The target is the twitching motility protein PilT from Actinomycetes.

Target sequence: MNQVAATVVDTDVFSLMYLRRANNDSRVAGWREYLTGRRVLISFQTRAEVLVGARSAQWGGRRMAETIEILDRTPTIRPDNEVVDAYAELAAECRRIGHGLQAREHTGDRWVAACAIAKRLDLLAGDAIYQGAPNLVVHS

Starting nanobody, numbered sequentially along the chain: QLQLVESGGGLVQAGGSMRLSCAASRNIISFQMGWHRQAPGKQRELVAKIWGDSTYYADSVKGRFTISRDNTKNTVYLQMNSLKVEDTAVYYCAALDLETVTLYWGQGTQVTVSS

This is the structural model for those sequences.
Amino acid sequence: MNQVAATVVDTDVFSLMYLRRANNDSRVAGWREYLTGRRVLISFQTRAEVLVGARSAQWGGRRMAETIEILDRTPTIRPDNEVVDAYAELAAECRRIGHGLQAREHTGDRWVAACAIAKRLDLLAGDAIYQGAPNLVVHS
Amino acid sequence: QLQLVESGGGLVQAGGSMRLSCAASRNIISFQMGWHRQAPGKQRELVAKIWGDSTYYADSVKGRFTISRDNTKNTVYLQMNSLKVEDTAVYYCAALDLETVTLYWGQGTQVTVSS
Repeated sequence: MNQVAATVVDTDVFSLMYLRRANNDSRVAGWREYLTGRRVLISFQTRAEVLVGARSAQWGGRRMAETIEILDRTPTIRPDNEVVDAYAELAAECRRIGHGLQAREHTGDRWVAACAIAKRLDLLAGDAIYQGAPNLVVHS
Repeated sequence: QLQLVESGGGLVQAGGSMRLSCAASRNIISFQMGWHRQAPGKQRELVAKIWGDSTYYADSVKGRFTISRDNTKNTVYLQMNSLKVEDTAVYYCAALDLETVTLYWGQGTQVTVSS
């Protein structure tokens, strides 16, 4: 089986595409079209955010098990040295240019972006915070 | 682990052609392979990539460069035609393992285009 491309998705895209049973988000159809023929990847940060959300919402055992299965079969970028280096460079540059990713409340978003940057991958993002981030190619 | 060794770089006149090779230490059929380049004082940029039967080219090289691979030789090629002075850079082979999401790089080969 040949693969056309690989794409990192942010937590919003991942959750709405693969974890929600039903949703009316108008972007999902476009995201499905974009992702057709592409390998979907996530950051380690996205896995953490999904699990935090599920535990905070007290999801039942069956729903939790289904979610973990989806996460376990999704290729996940680990915070290796390249990712850590990309994070540091991104954080410093965002401070220099005044990009919103510098803010403390966007630490998780910085990790997602750093994963994509380090692995030279595009990001399909539901969150507007990523727009204009240095060295990141963002689709929405 | 995967090791990548580039070869084929050197000096060429503008308008000339050059073919780069990237030898991989094991089969590359499941990898997304690519070429990047870094000119002095600039960031490393994507030039071309190949995965399965699909290819991608940066706008600056489209129509002039061709990426290809020979899975039986574990080798990726970059054919560079109509070379320009601005193509001068160190060219790096890259391999992305889509299962572990690990990115491997070669050591690079210098391409210098003189006017």

Every structure and every effect on binding described here is computed, not measured.

## Step 1: G52Y+L96V+L98Q+L103R

In the binder's CDR2, Gly52 grazes target Gln3. In CDR3, Leu96 rests on target Leu121, Leu103 rests on Lys119, and Leu98 brushes Ala6, Arg39, Leu41 and Pro75. The variant ranks far lower than its parent, the starting design. It has no reliable docking model, and no single substitution can be blamed.

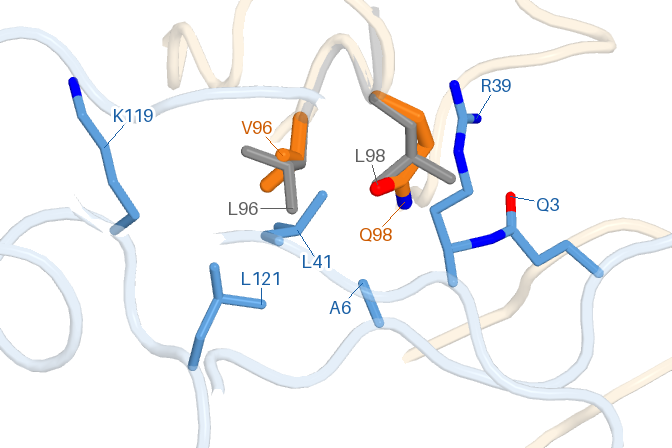
L98Q and L96V overlaid on the parent pose near target Arg39 and Leu121, with old side chains gray, new ones orange and target residues blue. Throughout, dashed lines are the polar contacts of just the one model drawn; only those that persist from model to model count as bonds in the text.

## Step 2: G52L

Binder Gly52, at the edge of target Gln3, now changes alone. Leucine is predicted to be strongly deleterious. The nanobody cannot be placed with confidence, perhaps because this version of CDR2 accommodates a bulky hydrophobic group poorly.

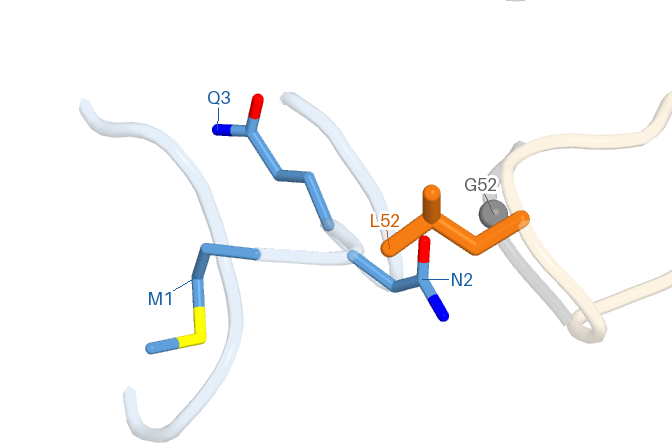
G52L overlaid on the parent pose beside target Met1, Asn2 and Gln3.

## Step 3: D53N

Binder Asp53, with no consistent target contact, loses its charge. This is predicted to destabilize the complex. Asparagine finds no partner either, so the contacts leave the result unexplained.

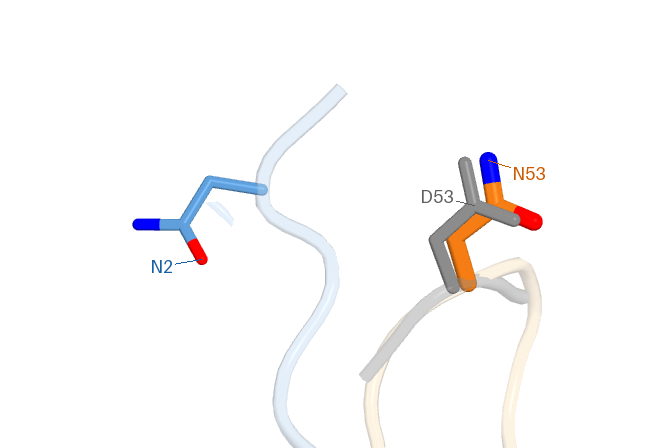
D53N with target Asn2.

## Step 4: L98V

Binder Leu98, which skims target Ala6, Arg39, Leu41 and Pro75, is shortened. The design ranks much lower. Val98 settles against target Ala6 and binder Val101 picks up target Lys119, but valine probably lacks the reach to span leucine's patch.

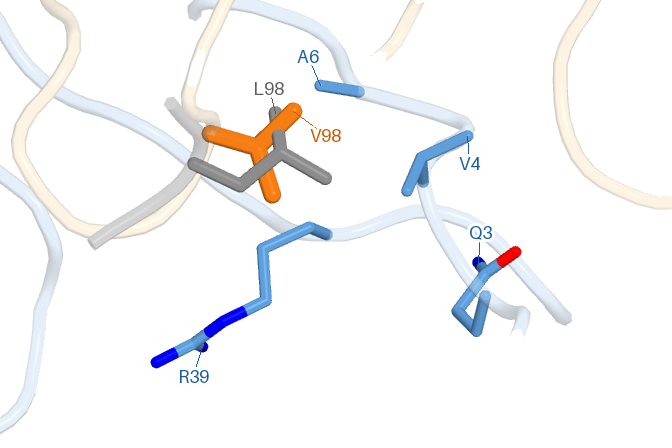
L98V near target Ala6 and Arg39.

## Step 5: L103W

Tryptophan replaces binder Leu103, which lies against target Lys119. The prediction is a large destabilization. No dependable pose emerges; the indole may be too big for the space beside this target helix.

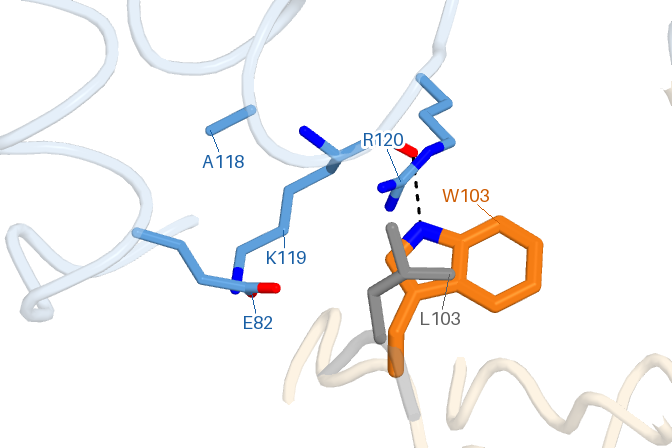
L103W with target Glu82, Lys119 and Arg120.

## Step 6: L98D

Binder Leu98, lightly touching target Arg39 and its nonpolar neighbours, becomes an acid. It ranks far below the parent, and its placement is uncertain. Burying a short carboxylate near target Leu41 and Pro75 plausibly costs more than the arginine could repay.

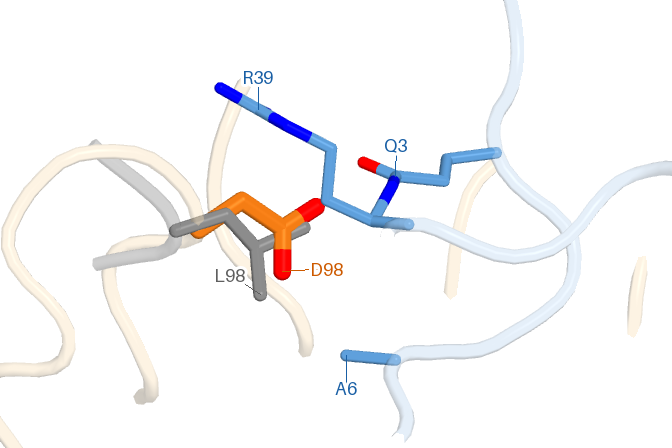
L98D overlaid on the parent pose near target Ala6 and Arg39.

## Step 7: T102D

Thr102 in the binder's CDR3 has no persistent target contact. Aspartate is predicted to be beneficial, and this design becomes the parent. Its only listed neighbour is the like-charged target Asp80, which does not explain the gain, although attraction to nearby basic residues might contribute.

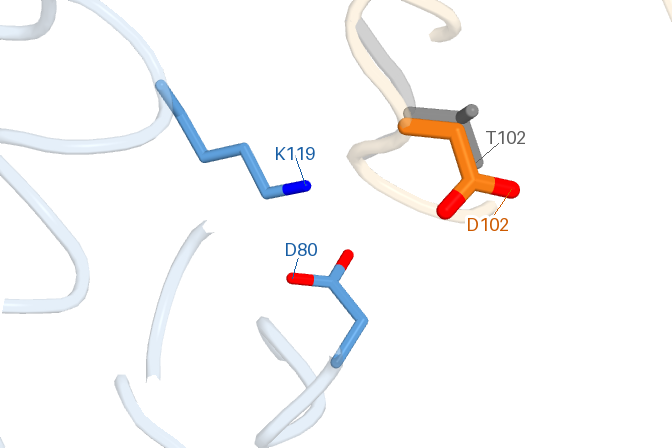
T102D beside target Asp80 and Lys119.

## Step 8: S30N+W51L+G52D+E99D

In this parent, binder Ser30 and Gly52 make no lasting contact, Trp51 leans on target Val4, and Glu99 grazes target Pro75. The combination ranks higher, and all four substitutions carry forward. Target Arg39 now forms a hydrogen bond with Asn30 and a salt bridge with Asp52, while Leu51 sits on target Ala5. Engaging the arginine is a likely reason, though no substitution is isolated here.

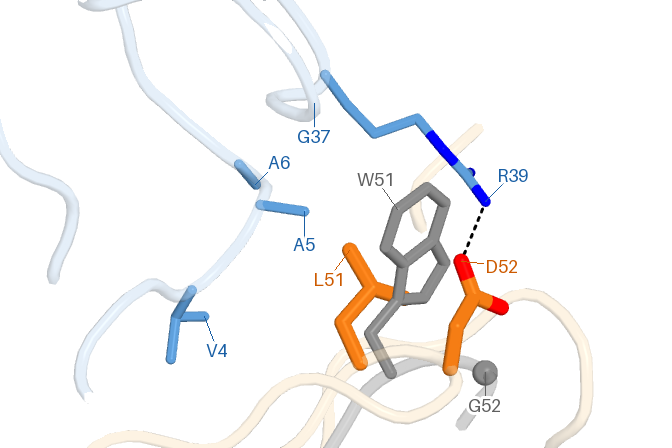
W51L and G52D near target Val4, Ala5 and Arg39.

## Step 9: K49I+L98S+T100E+D102Y

Binder Lys49 brushes target Val4, and Leu98 lies along target Arg39. Target Arg78 hydrogen-bonds to the backbone of binder Thr100 and now makes a salt bridge with Asp102. Replacing these four binder residues is predicted to destabilize the complex severely. No credible pose remains, possibly because hydrophobic packing and an ion pair disappear together.

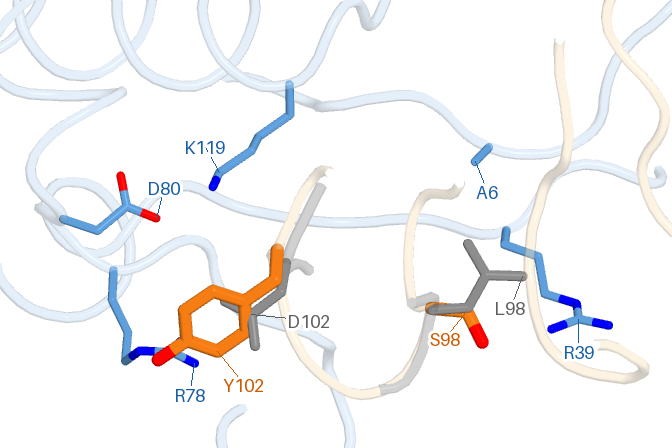
D102Y and L98S overlaid on the parent pose near target Arg39, Arg78 and Asp80.

## Step 10: D52G+T55A+D99E+D102T

Binder Asp52 and Asp102 pair with target Arg39 and Arg78, while Thr55 and Asp99 just reach target Val4 and Pro75. The variant ranks lower. Gly52 and Ala55 fall out of contact, and Thr102 only skims target Arg78 and Lys119. Losing both salt bridges is the probable cost.

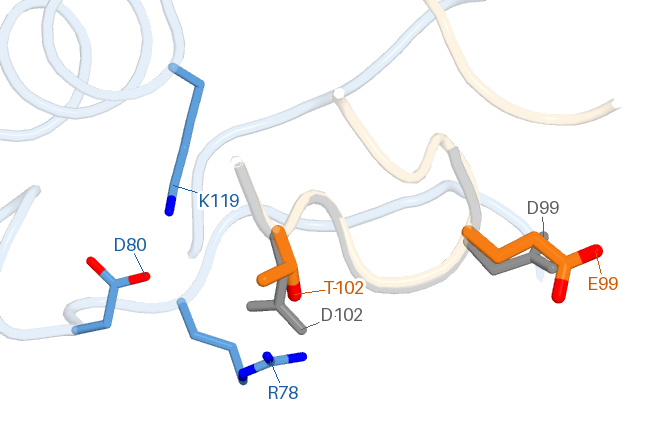
D102T and D99E with target Arg78, Asp80 and Lys119.

## Step 11: D52Y

Only binder Asp52, the partner of target Arg39, changes. Tyrosine is predicted to be deleterious. It finds no steady contact, and binder Asp99 takes over the salt bridge, apparently an incomplete replacement. This supports a role for the acid at position 52.

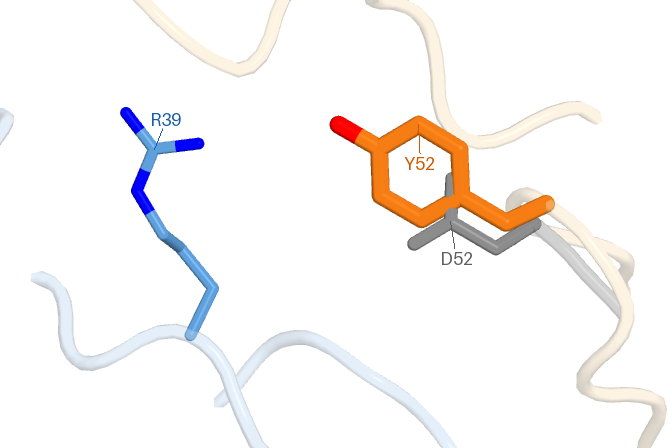
D52Y beside target Arg39.

## Step 12: V101N

Binder Val101 nestles among target Leu41, Pro75, Thr76 and Ile77, with its backbone hydrogen-bonded to target Lys119. With asparagine, the design ranks far lower and has no trustworthy pose. An amide in this largely nonpolar hollow would presumably shed water without adequate compensation.

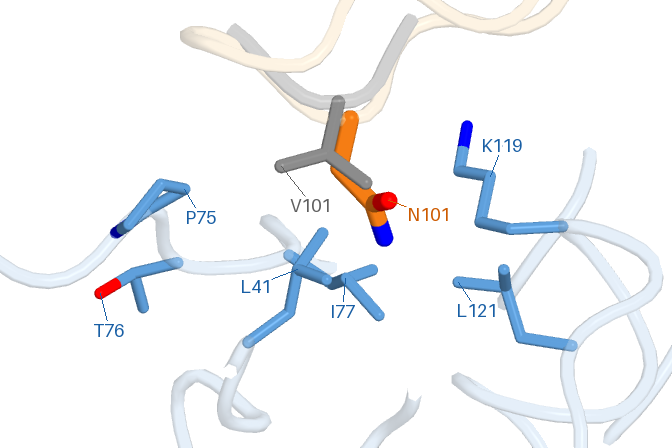
V101N overlaid on the parent pose among target Leu41, Pro75 and Ile77.

## Step 13: Q32L

Gln32 in the binder's CDR1 lightly contacts target Ala5, Ala6 and Leu121. Leucine is predicted to stabilize the complex and is kept in the new parent. It only brushes target Val4, Ala6 and Leu121, but CDR2 engages further: Lys49 and Ser54 hydrogen-bond to the target backbone at Arg120 and Ala5, and Leu51 reaches Ala6. Binder Leu103 leaves target Lys119. Removing an amide from nonpolar surroundings may let the neighbouring loop seat better.

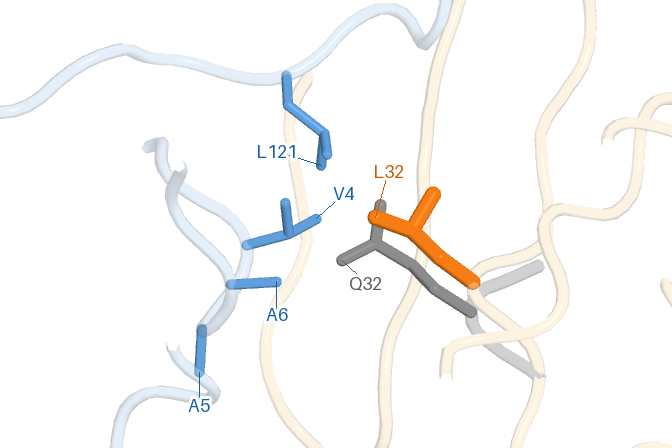
Q32L with target Val4, Ala5, Ala6 and Leu121.

## Step 14: N30S+L51W+D52G+D102T

Four binder residues revert: Asn30 and Asp52, which hold target Arg39; Leu51, which covers target Ala5, Ala6 and Arg39; and Asp102, which pairs with target Arg78. The predicted effect is strongly deleterious. Positions 30, 51 and 52 disengage, and binder Lys49, Ser54 and Thr55 lose their hydrogen bonds to the target backbone. Binder Asp99 picks up Arg39, but the seating of CDR2 seems to depend on the reverted group.

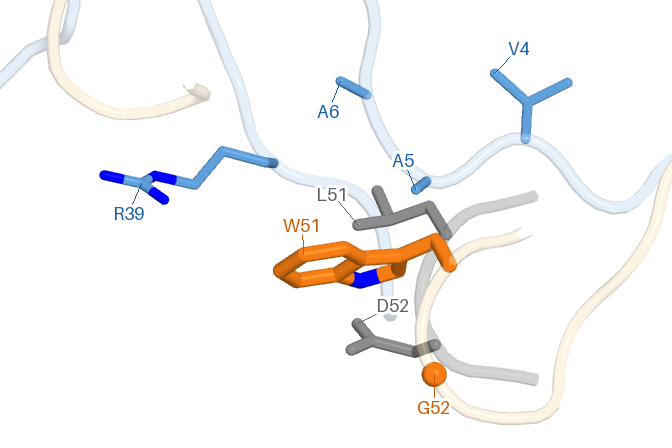
L51W and D52G near target Ala5, Ala6 and Arg39.

## Step 15: I28V+L32G+L51Y+D53G

Binder Ile28 and Asp53 have no regular partners, Leu32 skims target Val4, Ala6 and Leu121, and Leu51 rests on target Ala5, Ala6 and Arg39. This set ranks much lower. Tyr51 retains only Ala5, Gly32 loses contact, and binder Asn30 and Asp52 release Arg39. New hydrogen bonds elsewhere do not compensate. The larger ring, the gap at position 32, or both may displace CDR2.

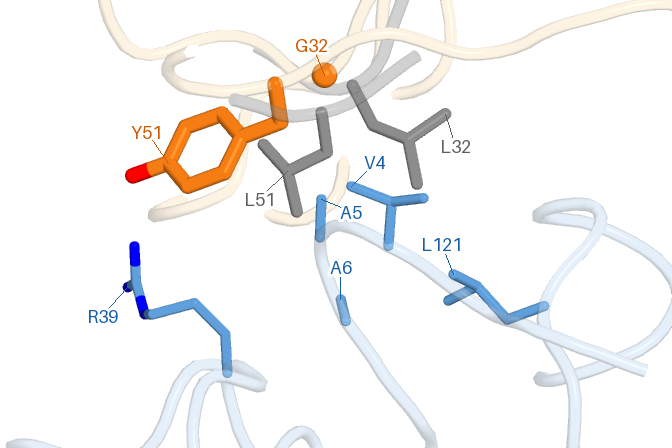
L51Y and L32G with target Ala5, Arg39 and Leu121.

## Step 16: L51H

Binder Leu51, against target Ala5, Ala6 and Arg39, is now replaced by itself. Histidine is predicted to destabilize the complex. It merely grazes target Val4, Ala5 and Arg39, while binder Asn30 and Asp52 lose Arg39 and Lys49 loses its bond to target Arg120. A flat, polar ring probably fits less well than leucine and unsettles its neighbours.

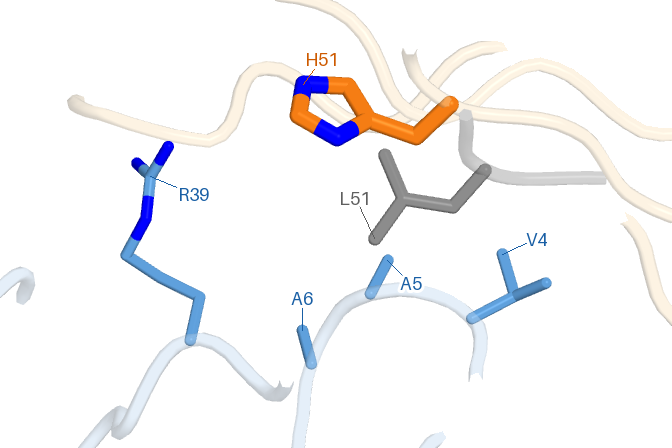
L51H near target Val4, Ala5, Ala6 and Arg39.

## Step 17: S54W

Binder Ser54 touches target Val4 and hydrogen-bonds to the Ala5 backbone. The tryptophan variant ranks far lower. Its ring spreads over target Gln3, Val4 and Ala5, but the serine hydroxyl is gone, binder Thr55 loses its backbone bond to target Gln3, and binder Lys49 and Leu51 lose some packing. The added bulk likely pries CDR2 away.

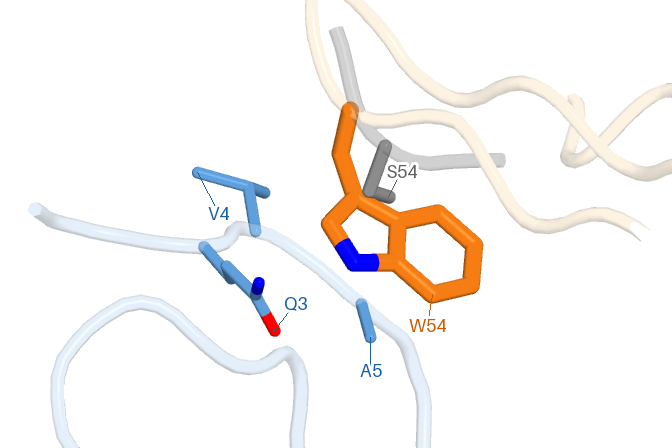
S54W with target Gln3, Val4 and Ala5.

## The best design

The step 13 design is the best overall and ranks far higher than the start. It carries S30N+Q32L+W51L+G52D+E99D+T102D.

Final sequence: QLQLVESGGGLVQAGGSMRLSCAASRNIINFLMGWHRQAPGKQRELVAKILDDSTYYADSVKGRFTISRDNTKNTVYLQMNSLKVEDTAVYYCAALDLDTVDLYWGQGTQVTVSS

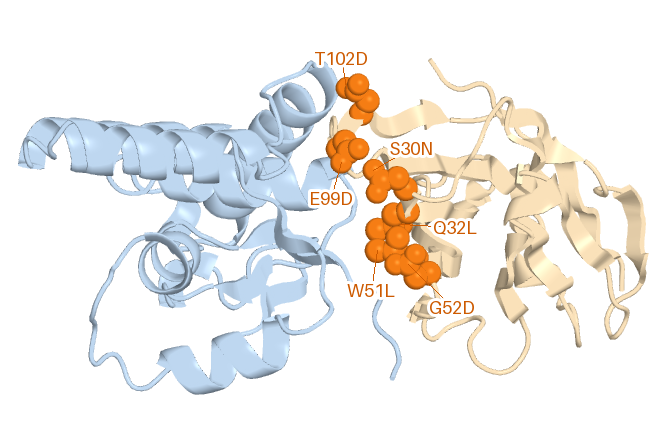
The final complex, with the target pale blue, the binder pale orange and side chains that differ from the start as orange spheres.

## What PilT wants from a binder

The predictions favor an aliphatic core in CDR3: Val101 in the hollow formed by target Leu41, Pro75 and Ile77, and a full-length leucine at 98 across target Arg39 and Leu41. In the model, binder Leu96 also covers target Lys119 and Leu121, and framework His36 and Trp105 rest on target Arg120.

Around that core, they favor partners for the target's arginines: Asp52, accompanied by Asn30, for Arg39, and Asp102 for Arg78. Along the target's N-terminal segment, they favor leucines at binder positions 32 and 51 and a small serine at 54, which appear to let CDR2 hydrogen-bond to the target backbone.

They disfavor shortening Leu98, making position 98 or 101 polar, and putting rings at 51, 52, 54 or 103. At this site, a close fit is predicted to matter more than added bulk.